# Reading a Helical Binder Against an SIS Domain

The target is an SIS domain-containing protein from Clostridioides difficile, possibly shown here as a single domain. SIS domains are best known for binding phosphorylated sugars. The binder is a 63-residue minibinder built mainly from two helices.

Target sequence: SQSDIFTDVMDTQNLINVENIDMCLNEIHNSKHIYFFGVGSSRLVCTEMSQRFSAIGVNVKYYDDSTLMYLAASNITKDDLVIAVSMSGETAQVIKACNIAKTNQVKVISLTNISVNSLSNIADIDR

Starting binder sequence: MSRFEQILRPLLENLAERLYLVQVLEEAEEAGDEEREEEAREALEEAREEAKEVVEEAQEAEQ

Modelled complex:
Amino acid sequence: SQSDIFTDVMDTQNLINVENIDMCLNEIHNSKHIYFFGVGSSRLVCTEMSQRFSAIGVNVKYYDDSTLMYLAASNITKDDLVIAVSMSGETAQVIKACNIAKTNQVKVISLTNISVNSLSNIADIDR
Amino acid sequence: MSRFEQILRPLLENLAERLYLVQVLEEAEEAGDEEREEEAREALEEAREEAKEVVEEAQEAEQ
Repeated sequence: SQSDIFTDVMDTQNLINVENIDMCLNEIHNSKHIYFFGVGSSRLVCTEMSQRFSAIGVNVKYYDDSTLMYLAASNITKDDLVIAVSMSGETAQVIKACNIAKTNQVKVISLTNISVNSLSNIADIDR
Repeated sequence: MSRFEQILRPLLENLAERLYLVQVLEEAEEAGDEEREEEAREALEEAREEAKEVVEEAQEAEQ
């Protein structure tokens, strides 16, 4: 039933805790452009949420092509923000884009479903 | 907390919830658990509507 699904979500609240969400809000507020990095099954979530963020005035960019994602990562600046989305935290294309972005001193927020993974190790919020 | 942040917070929470629900759906599909697949799909649709409502309420307030 739906209550069973919601109970499971509440039981795994350690995906995002209250302290981390406040940090994310602060980084989004202070950033000029926000870039979503996500591929595969995360693609639809990234697409829709980028549209929702844009509708409320958040300047969001999302490229659903890995080549364009890498080019964007190469050209972003420290005034921008990356939100990297990967259920496992082990998506090679997302990790690569984040490593490229980090050379430009941009902050990275990782959103993953598990607490310890390669992506969270390079993220600035999820340490 | 600004009005902007009050609108953005539920969208961020929604994003995290949907990422979790996508994984639940994929695991249910791999396991052949049709009941859990249906529950996950229903929860994803409800989450999609919730995000839409947050934005619609915010846009109505801006008019």

Every structure and every binding outcome below comes from computation; none was measured in a laboratory.

The site on the target is mostly greasy. Helix residues I21, C24, L25, I28, M49, F53 and I56 line it, with strand residues F36, I83, V85 and L111 alongside. Charged and polar groups sit among them: D22, E48 and R52, plus S41 and N113 in loops. In the starting design, binder helix 1 makes most of the contacts and helix 2 adds a few, mainly near the target's E48 and R52.

Each mutant below is built on the running best, which at first is the starting design. Try to answer each question before reading on.

## L11W/Q23M/K52Q

Is the L11W/Q23M/K52Q mutant a stronger binder?

Result: No, it is predicted to be a much weaker binder, so the starting design stays the running best. L11, in helix 1, sits against the target's M49, R52, F53 and I56. In the mutant the whole pose changes, and W11 meets the target's I21, C24, L111 and R127 instead. M23 loses a hydrogen bond to the target's N113, and Q52 leaves the target's R52 for V18. Tryptophan may simply be too bulky for leucine's place, but three substitutions changed together and none can be blamed alone.

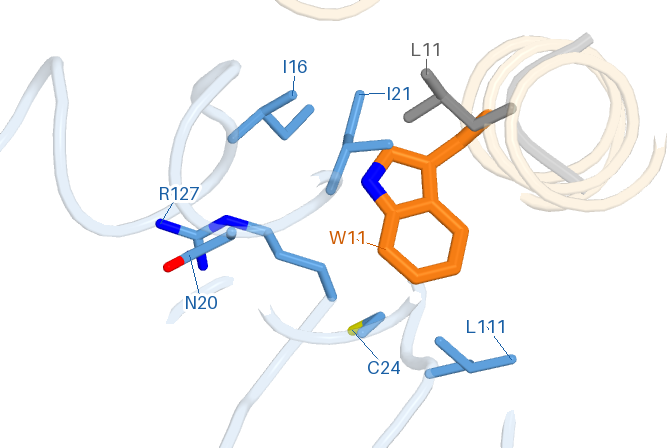
Close-up of L11W, with the old side chain gray, the new one orange and the target's I16, N20, I21, C24, L111 and R127 blue; the old binder is laid onto the new pose. Here and below, any dashes link polar atoms that lie close in one sampled model; only those that persist from model to model count as bonds in the text.

## R36H/E39D/K52E

I need a binder at least as good as the running best. Does the R36H/E39D/K52E mutant clear that bar?

Result: Yes, it is predicted to match it, though without a gain, so the running best is unchanged. All three residues are in helix 2. R36 and E39 have no steady contact at the start; H36 only grazes the target's Q2, and D39 still touches nothing. E52 stays against the target's R52, as K52 did, while the binder's R48 loses its salt bridge with the target's E48. An acid near R52 is a better charge match than lysine, which may offset that loss.

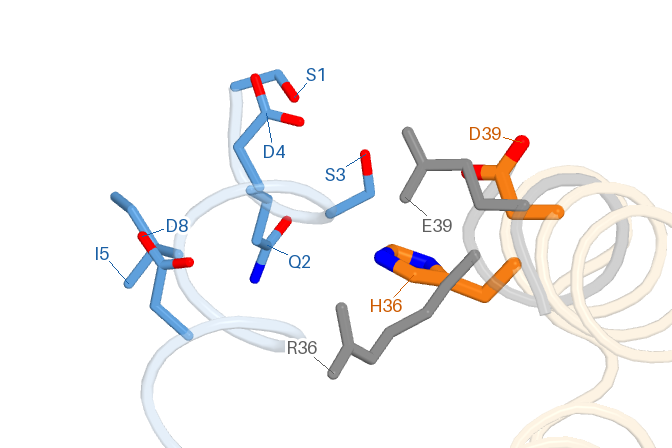
Close-up of E39D and R36H with the target's S1, Q2, S3, D4, I5 and D8.

## E42I/R48I

If you tried E42I/R48I in the binder, what outcome for binding would you anticipate?

Result: Essentially no change is predicted, and the running best stands. Position 42, in helix 2, has no steady contact before or after. R48 starts with a salt bridge to the target's E48, which uncharged I48 cannot make; it only brushes that residue. Small contacts appear elsewhere: the binder's E5 with the target's L25, E13 with I21, and A51 with R52. These may compensate for the missing salt bridge.

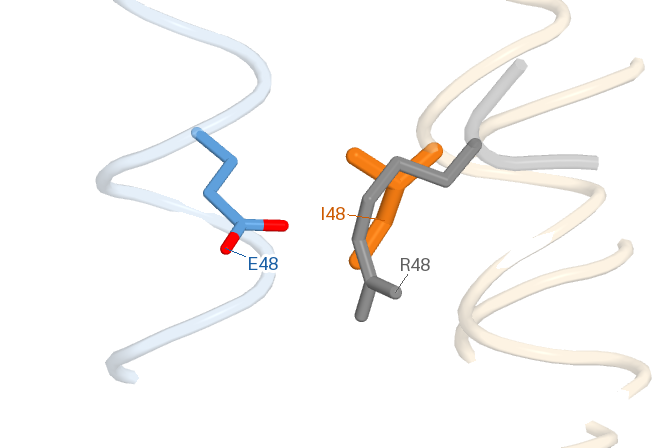
Close-up of R48I with the target's E48.

## E39F/V55I

Can I order E39F/V55I without worrying about losing binding?

Result: No, binding likely drops, by a plain margin in the prediction, and the running best is kept. Both positions are in helix 2. F39 goes from no steady contact to a greasy cluster of the target's I5, F6, V9 and M10. I55 keeps V55's contact with the target's R52 but loses I56, and the binder's K52 lets go of R52. The binder's Y20 gains a hydrogen bond to the target's T12. The contacts don't clearly explain the decline, since F39 looks well placed.

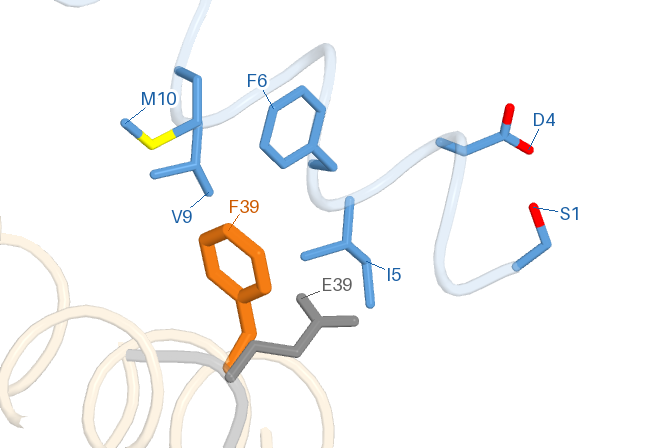
Close-up of E39F with the target's S1, D4, I5, F6, V9 and M10.

## L12I/L15W

If L12I/L15W were adopted, would it be worth keeping for binding purposes?

Result: No, binding is predicted to decline sharply with it, and the running best stays. In helix 1, L12 touches the target's I21, L25, I28 and F53; I12 keeps only L25. W15 holds on to L15's partners, F36, M49 and L111, and adds the target's F53, I83 and V85. The binder's L11 also loses I56. The losses around position 12 may outweigh the extra contacts at 15, but the pair was not separated.

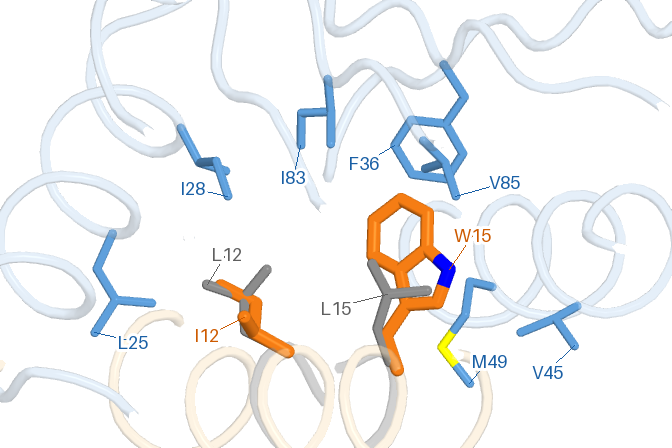
Close-up of L15W and L12I with the target's L25, I28, F36, V45, M49, I83 and V85.

## Q23L/R48F

What's the effect of Q23L/R48F on binding to the target?

Result: Negative, and strongly so in the prediction; the running best is unchanged. The model does not settle on a reliable placement for this mutant, so only the old contacts can be read. Q23, in helix 1, lies by the target's M87 and N113 and hydrogen-bonds to N113. R48, in helix 2, pairs with the target's E48. Leucine cannot replace that hydrogen bond, which may matter here, though R48F remains a possible contributor.

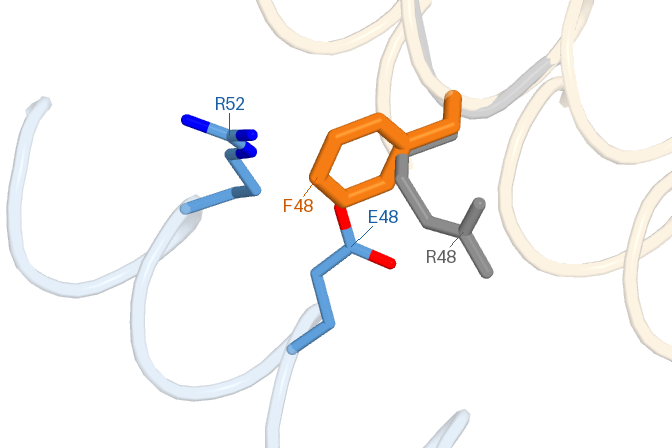
Close-up of R48F with the target's E48 and R52, the mutant laid onto the earlier design's pose.

## V22S/E39W

Is the V22S/E39W mutant a stronger binder?

Result: No, a much weaker one is predicted, and the running best holds. The mutant's placement is too uncertain to read new contacts. V22, in helix 1, rests against the target's M87, while E39, in helix 2, has no steady partner. Serine is smaller and more polar than valine, so it probably suits M87 less well. The effect of W39 cannot be separated from that.

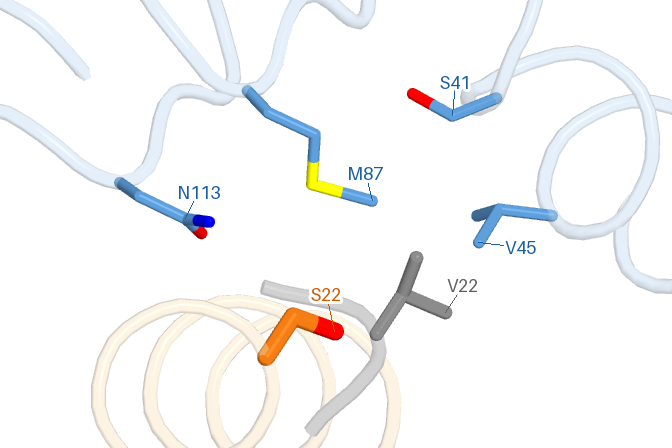
Close-up of V22S with the target's S41, V45, M87 and N113.

## E5S/L15K/R18L

I need a binder at least as good as the running best. Does the E5S/L15K/R18L mutant clear that bar?

Result: No, it is predicted to fall far short, and the running best remains. All three residues are in helix 1, and the model gives no dependable pose for the mutant. Before the change, E5 lightly touches the target's L25 and H29, L15 fills a greasy spot by F36, M49 and L111, and R18 forms a salt bridge with E48. Lysine's charge is a likely poor fit for that greasy spot, but the other two substitutions may contribute.

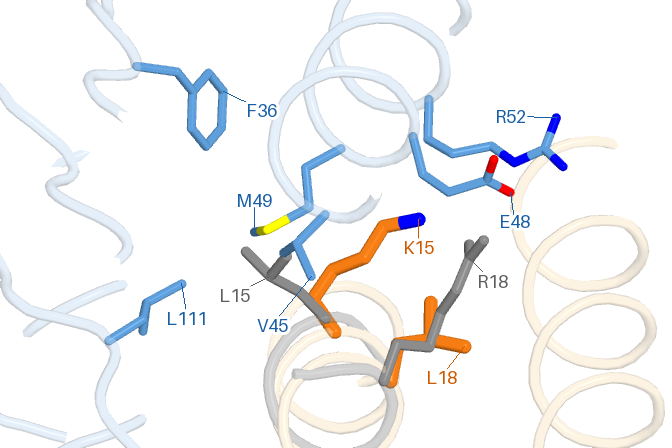
Close-up of L15K and R18L with the target's F36, V45, E48, M49, R52 and L111.

## L15Y/E39Q

If you tried L15Y/E39Q in the binder, what outcome for binding would you anticipate?

Result: Essentially no change is predicted, so the running best is not replaced. Y15 leaves the target's F36 and L111, keeps M49, and reaches E48 and R52, with a hydrogen bond to E48. Q39 gains contact with the target's S1 and I5. Elsewhere, the binder's F4 gains I28, E5 gains L25, and Y20's backbone hydrogen-bonds to N113, while L11 loses M49, R52 and I56. Tyrosine is both aromatic and polar, which may let it trade greasy contacts for polar ones at little cost.

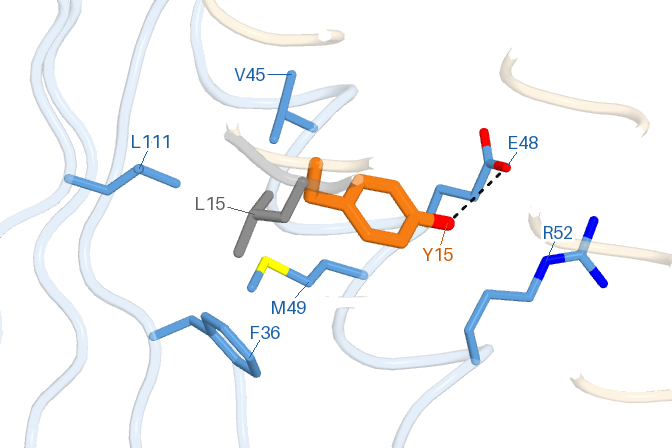
Close-up of L15Y with the target's F36, V45, E48, M49, R52 and L111.

## Q23I/R48K

Can I order Q23I/R48K without worrying about losing binding?

Result: No, binding likely drops, and by a large margin in the prediction; the running best stays. No trustworthy pose emerges. Q23 starts with its hydrogen bond to the target's N113 and its contact with M87, and R48 with its salt bridge to E48. Lysine keeps the positive charge at 48, whereas isoleucine cannot hydrogen-bond through its side chain at 23. That makes position 23 the likelier problem, though not a proven one.

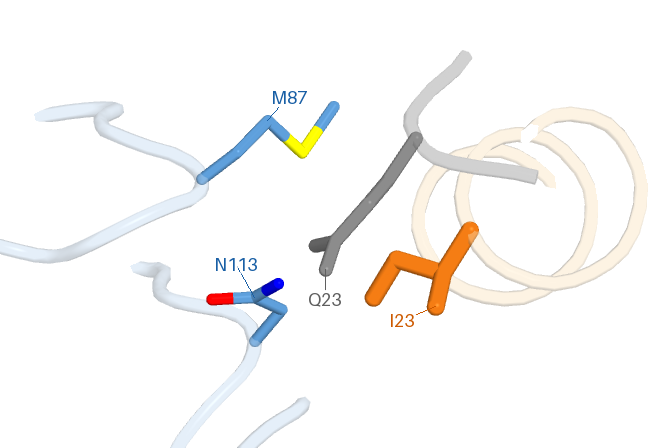
Close-up of Q23I with the target's M87 and N113.

## L19M/Y20E/V22E

If L19M/Y20E/V22E were adopted, would it be worth keeping for binding purposes?

Result: No, binding is predicted to decline greatly with it, and the running best is kept. In helix 1, M19 preserves most of L19's contacts (the target's V85, M87, L111 and T112) and the backbone hydrogen bond to N113. E20 gives up the target's V9 for a salt bridge with R127. E22 stays by M87 and adds V45. The binder's F4, E5 and N14 gain contacts with I28, L25 and M49, while L11 loses M49. Placing a charged E22 beside greasy residues is a plausible cost, but the three substitutions are not separated.

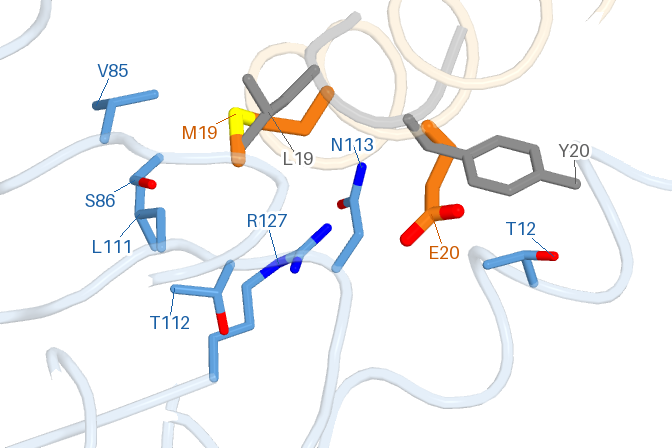
Close-up of L19M and Y20E with the target's T12, V85, S86, L111, T112, N113 and R127.

## L12K/E13I/A16H

What's the effect of L12K/E13I/A16H on binding to the target?

Result: Negative, with a large predicted loss; the running best is unchanged. The mutant has no reliable modelled placement. In helix 1, L12 lies among the target's I21, L25, I28 and F53, while E13 and A16 make only light contact with I21 and L111. A charged lysine among those greasy residues is the likeliest trouble, although the other two changes cannot be cleared.

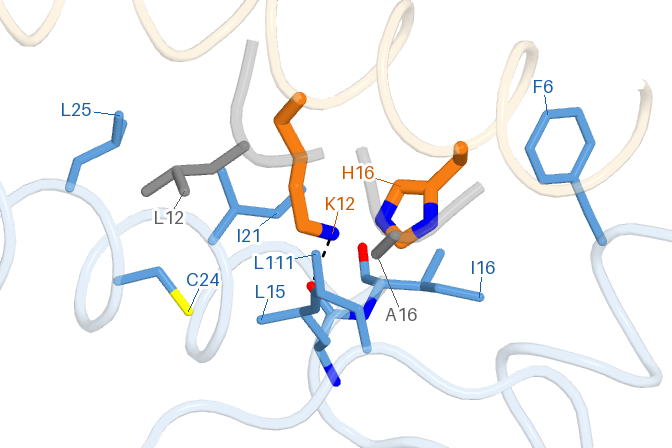
Close-up of L12K and A16H with the target's F6, L15, I16, I21, C24, L25 and L111.

## N14L/Y20A/E39R

Is the N14L/Y20A/E39R mutant a stronger binder?

Result: No, it is predicted to be much weaker, and the running best stays. Again the pose is too uncertain to interpret. N14 and Y20 are in helix 1, where N14 lightly meets the target's M49 and Y20 rests on V9. E39, in helix 2, has no steady contact. Alanine removes Y20's aromatic ring and probably its hold on V9, but the three changes share the result.

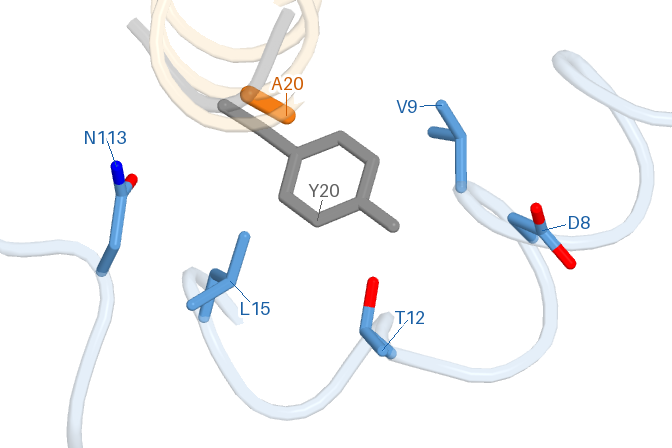
Close-up of Y20A with the target's D8, V9, T12, L15 and N113, the mutant laid onto the earlier design's pose.

## L12F/E26D

I need a binder at least as good as the running best. Does the L12F/E26D mutant clear that bar?

Result: Yes, and it is predicted to surpass it, so both substitutions are carried forward in a new running best. F12 keeps L12's contacts with the target's L25 and I28, gains C24 and L111, and gives up I21 and F53. D26, also in helix 1, keeps E26's hydrogen bond to the target's S41. The binder's L19 gains S42 and V45 but loses its backbone hydrogen bond to N113. A large aromatic ring suits this greasy surface, which may explain the gain, though E26D came with it.

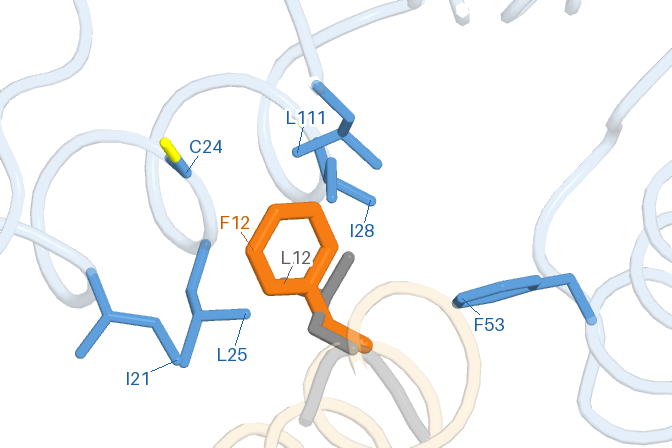
Close-up of L12F with the target's I21, C24, L25, I28, F53 and L111.

## L15H/R48I

If you tried L15H/R48I in the binder, what outcome for binding would you anticipate?

Result: A steep decline is predicted, and the F12/D26 design remains the running best. The model finds no dependable pose. L15 sits with the target's F36, M49 and L111, and R48 lies by E48, with the like-charged R52 close by. Histidine is more polar than leucine and probably suits the greasy spot less well. R48I was tolerated earlier alongside E42I, but its part here is not isolated.

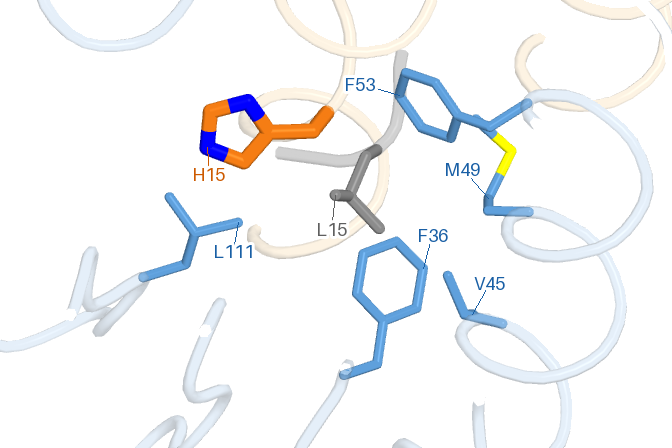
Close-up of L15H with the target's F36, V45, M49, F53 and L111, the mutant laid onto the earlier design's pose.

## Q23E/D26R/E27Q

Can I order Q23E/D26R/E27Q without worrying about losing binding?

Result: No, binding likely drops, with a large predicted loss, and the running best holds. No new contacts can be read with confidence. In helix 1, Q23 hydrogen-bonds to the target's N113 and touches M87, D26 hydrogen-bonds to S41, and E27 has no steady contact. Two hydrogen-bonding positions change charge at once, which may upset both, but the contacts cannot say which matters more.

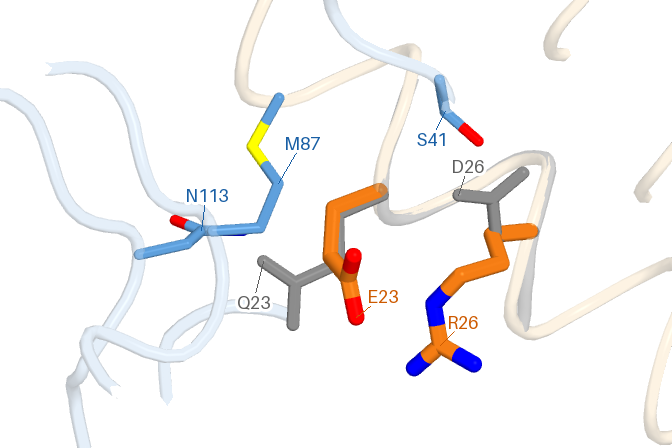
Close-up of Q23E and D26R with the target's S41, M87 and N113, the mutant laid onto the earlier design's pose.

## F12L/V22T

If F12L/V22T were adopted, would it be worth keeping for binding purposes?

Result: No, binding is predicted to decline heavily with it, so F12 and V22 stay in the running best. L12 keeps the target's L25 and I28 but loses C24 and L111. T22 moves from the target's S41 to M87, the pose shifts, and the binder's L19 loses S42 and V45. Leucine is smaller than phenylalanine and probably covers less greasy surface, though V22T may share the blame.

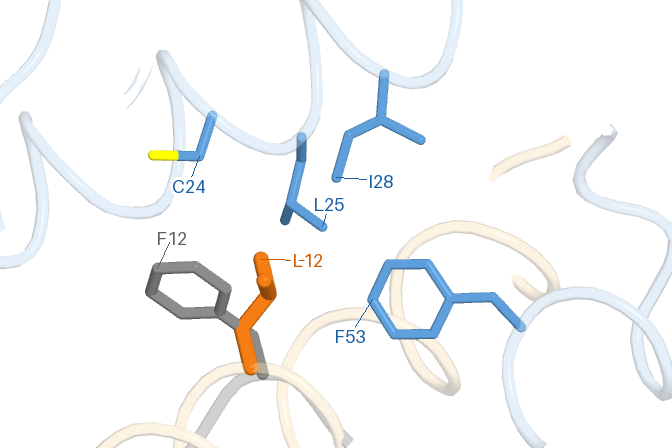
Close-up of F12L with the target's C24, L25, I28 and F53, the old binder laid onto the new pose.

## F4A/R9E/E13A

What's the effect of F4A/R9E/E13A on binding to the target?

Result: Negative, by a wide predicted margin, and the running best is unchanged. The mutant's pose is unreliable. In helix 1, F4 sits on the target's H29, R9 touches L25 and forms a salt bridge with D22, and E13 lightly meets I21. E9 would put a negative charge where the target already has one, so repulsion is a likely cause, although losing F4's ring may also hurt.

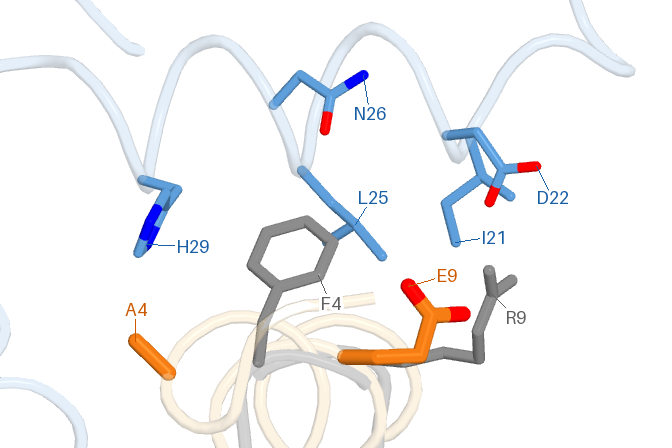
Close-up of R9E and F4A with the target's I21, D22, L25, N26 and H29, the mutant laid onto the earlier design's pose.

## A16I/R18Q/E62A

Is the A16I/R18Q/E62A mutant a stronger binder?

Result: Yes, a stronger one is predicted, and all three substitutions are carried forward. In helix 1, A16 has no steady contact, while I16 meets the target's own I16 and L111. Q18 keeps R18's contact with the target's V45 but gives up the salt bridge with E48. Position 62, in helix 2, touches nothing before or after. The binder's F12 gains F53, while L19 loses S42 and R48 loses its packing against E48. The larger greasy side chain at 16 may account for the gain, but it was not tested alone.

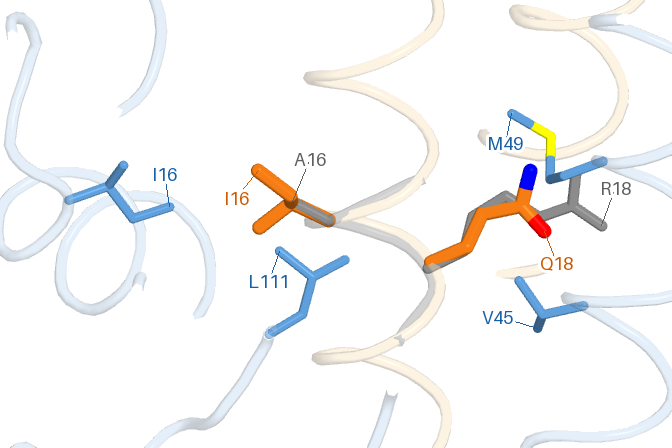
Close-up of R18Q and A16I with the target's I16, V45, M49 and L111, the old binder laid onto the new pose.

## The Best Design

This last mutant is the best design overall, and it is predicted to bind better than the starting design. It differs from the start by L12F, A16I, R18Q, E26D and E62A.

Final binder sequence: MSRFEQILRPLFENLIEQLYLVQVLDEAEEAGDEEREEEAREALEEAREEAKEVVEEAQEAAQ

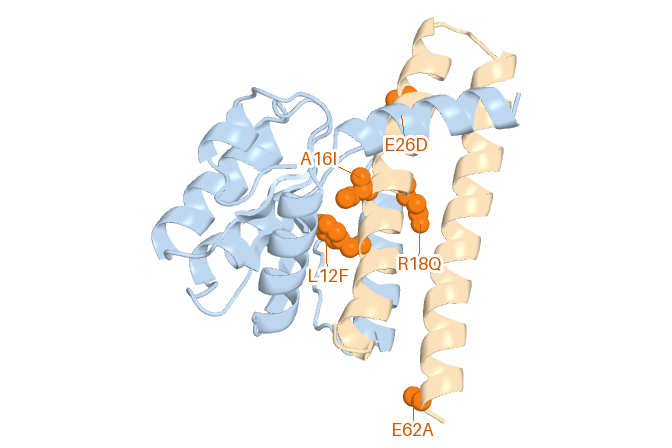
The whole final complex, with the target pale blue, the binder pale orange, and the side chains that differ from the start shown as orange spheres.

## What This Target Wants From a Binder

The predictions favor a greasy face on helix 1. Positions 8, 11, 12, 15, 16 and 19 carry it, against target residues such as L25, I28, M49, F53 and L111. Phenylalanine looks best at 12, where the mutants with isoleucine, lysine or a return to leucine all fare much worse. Isoleucine at 16 appears in the best design. At 15, keep leucine; tyrosine seems tolerable, while the mutants with lysine, histidine or tryptophan decline.

Around that face, the predictions favor a few polar partners. Keep R9 opposite the target's D22, an acid at 26 for S41, and glutamine at 23 near N113: every mutant that replaces Q23 does much worse, though always with other changes present. Keep Y20 and V22 too, with the same caution.

Helix 2 appears more forgiving. Position 48 tolerates losing its charge in one mutant, and position 52 accepts glutamate in another. At 39, aspartate and glutamine are tolerated, while mutants with phenylalanine, tryptophan or arginine decline.

Avoid placing charge in the greasy face or like charge opposite the target's D22. And treat a salt bridge as negotiable: the best design gives up the one between R18 and E48, while R48 still pairs with that same residue. Because most substitutions arrived in groups, these are leanings to test, not rules.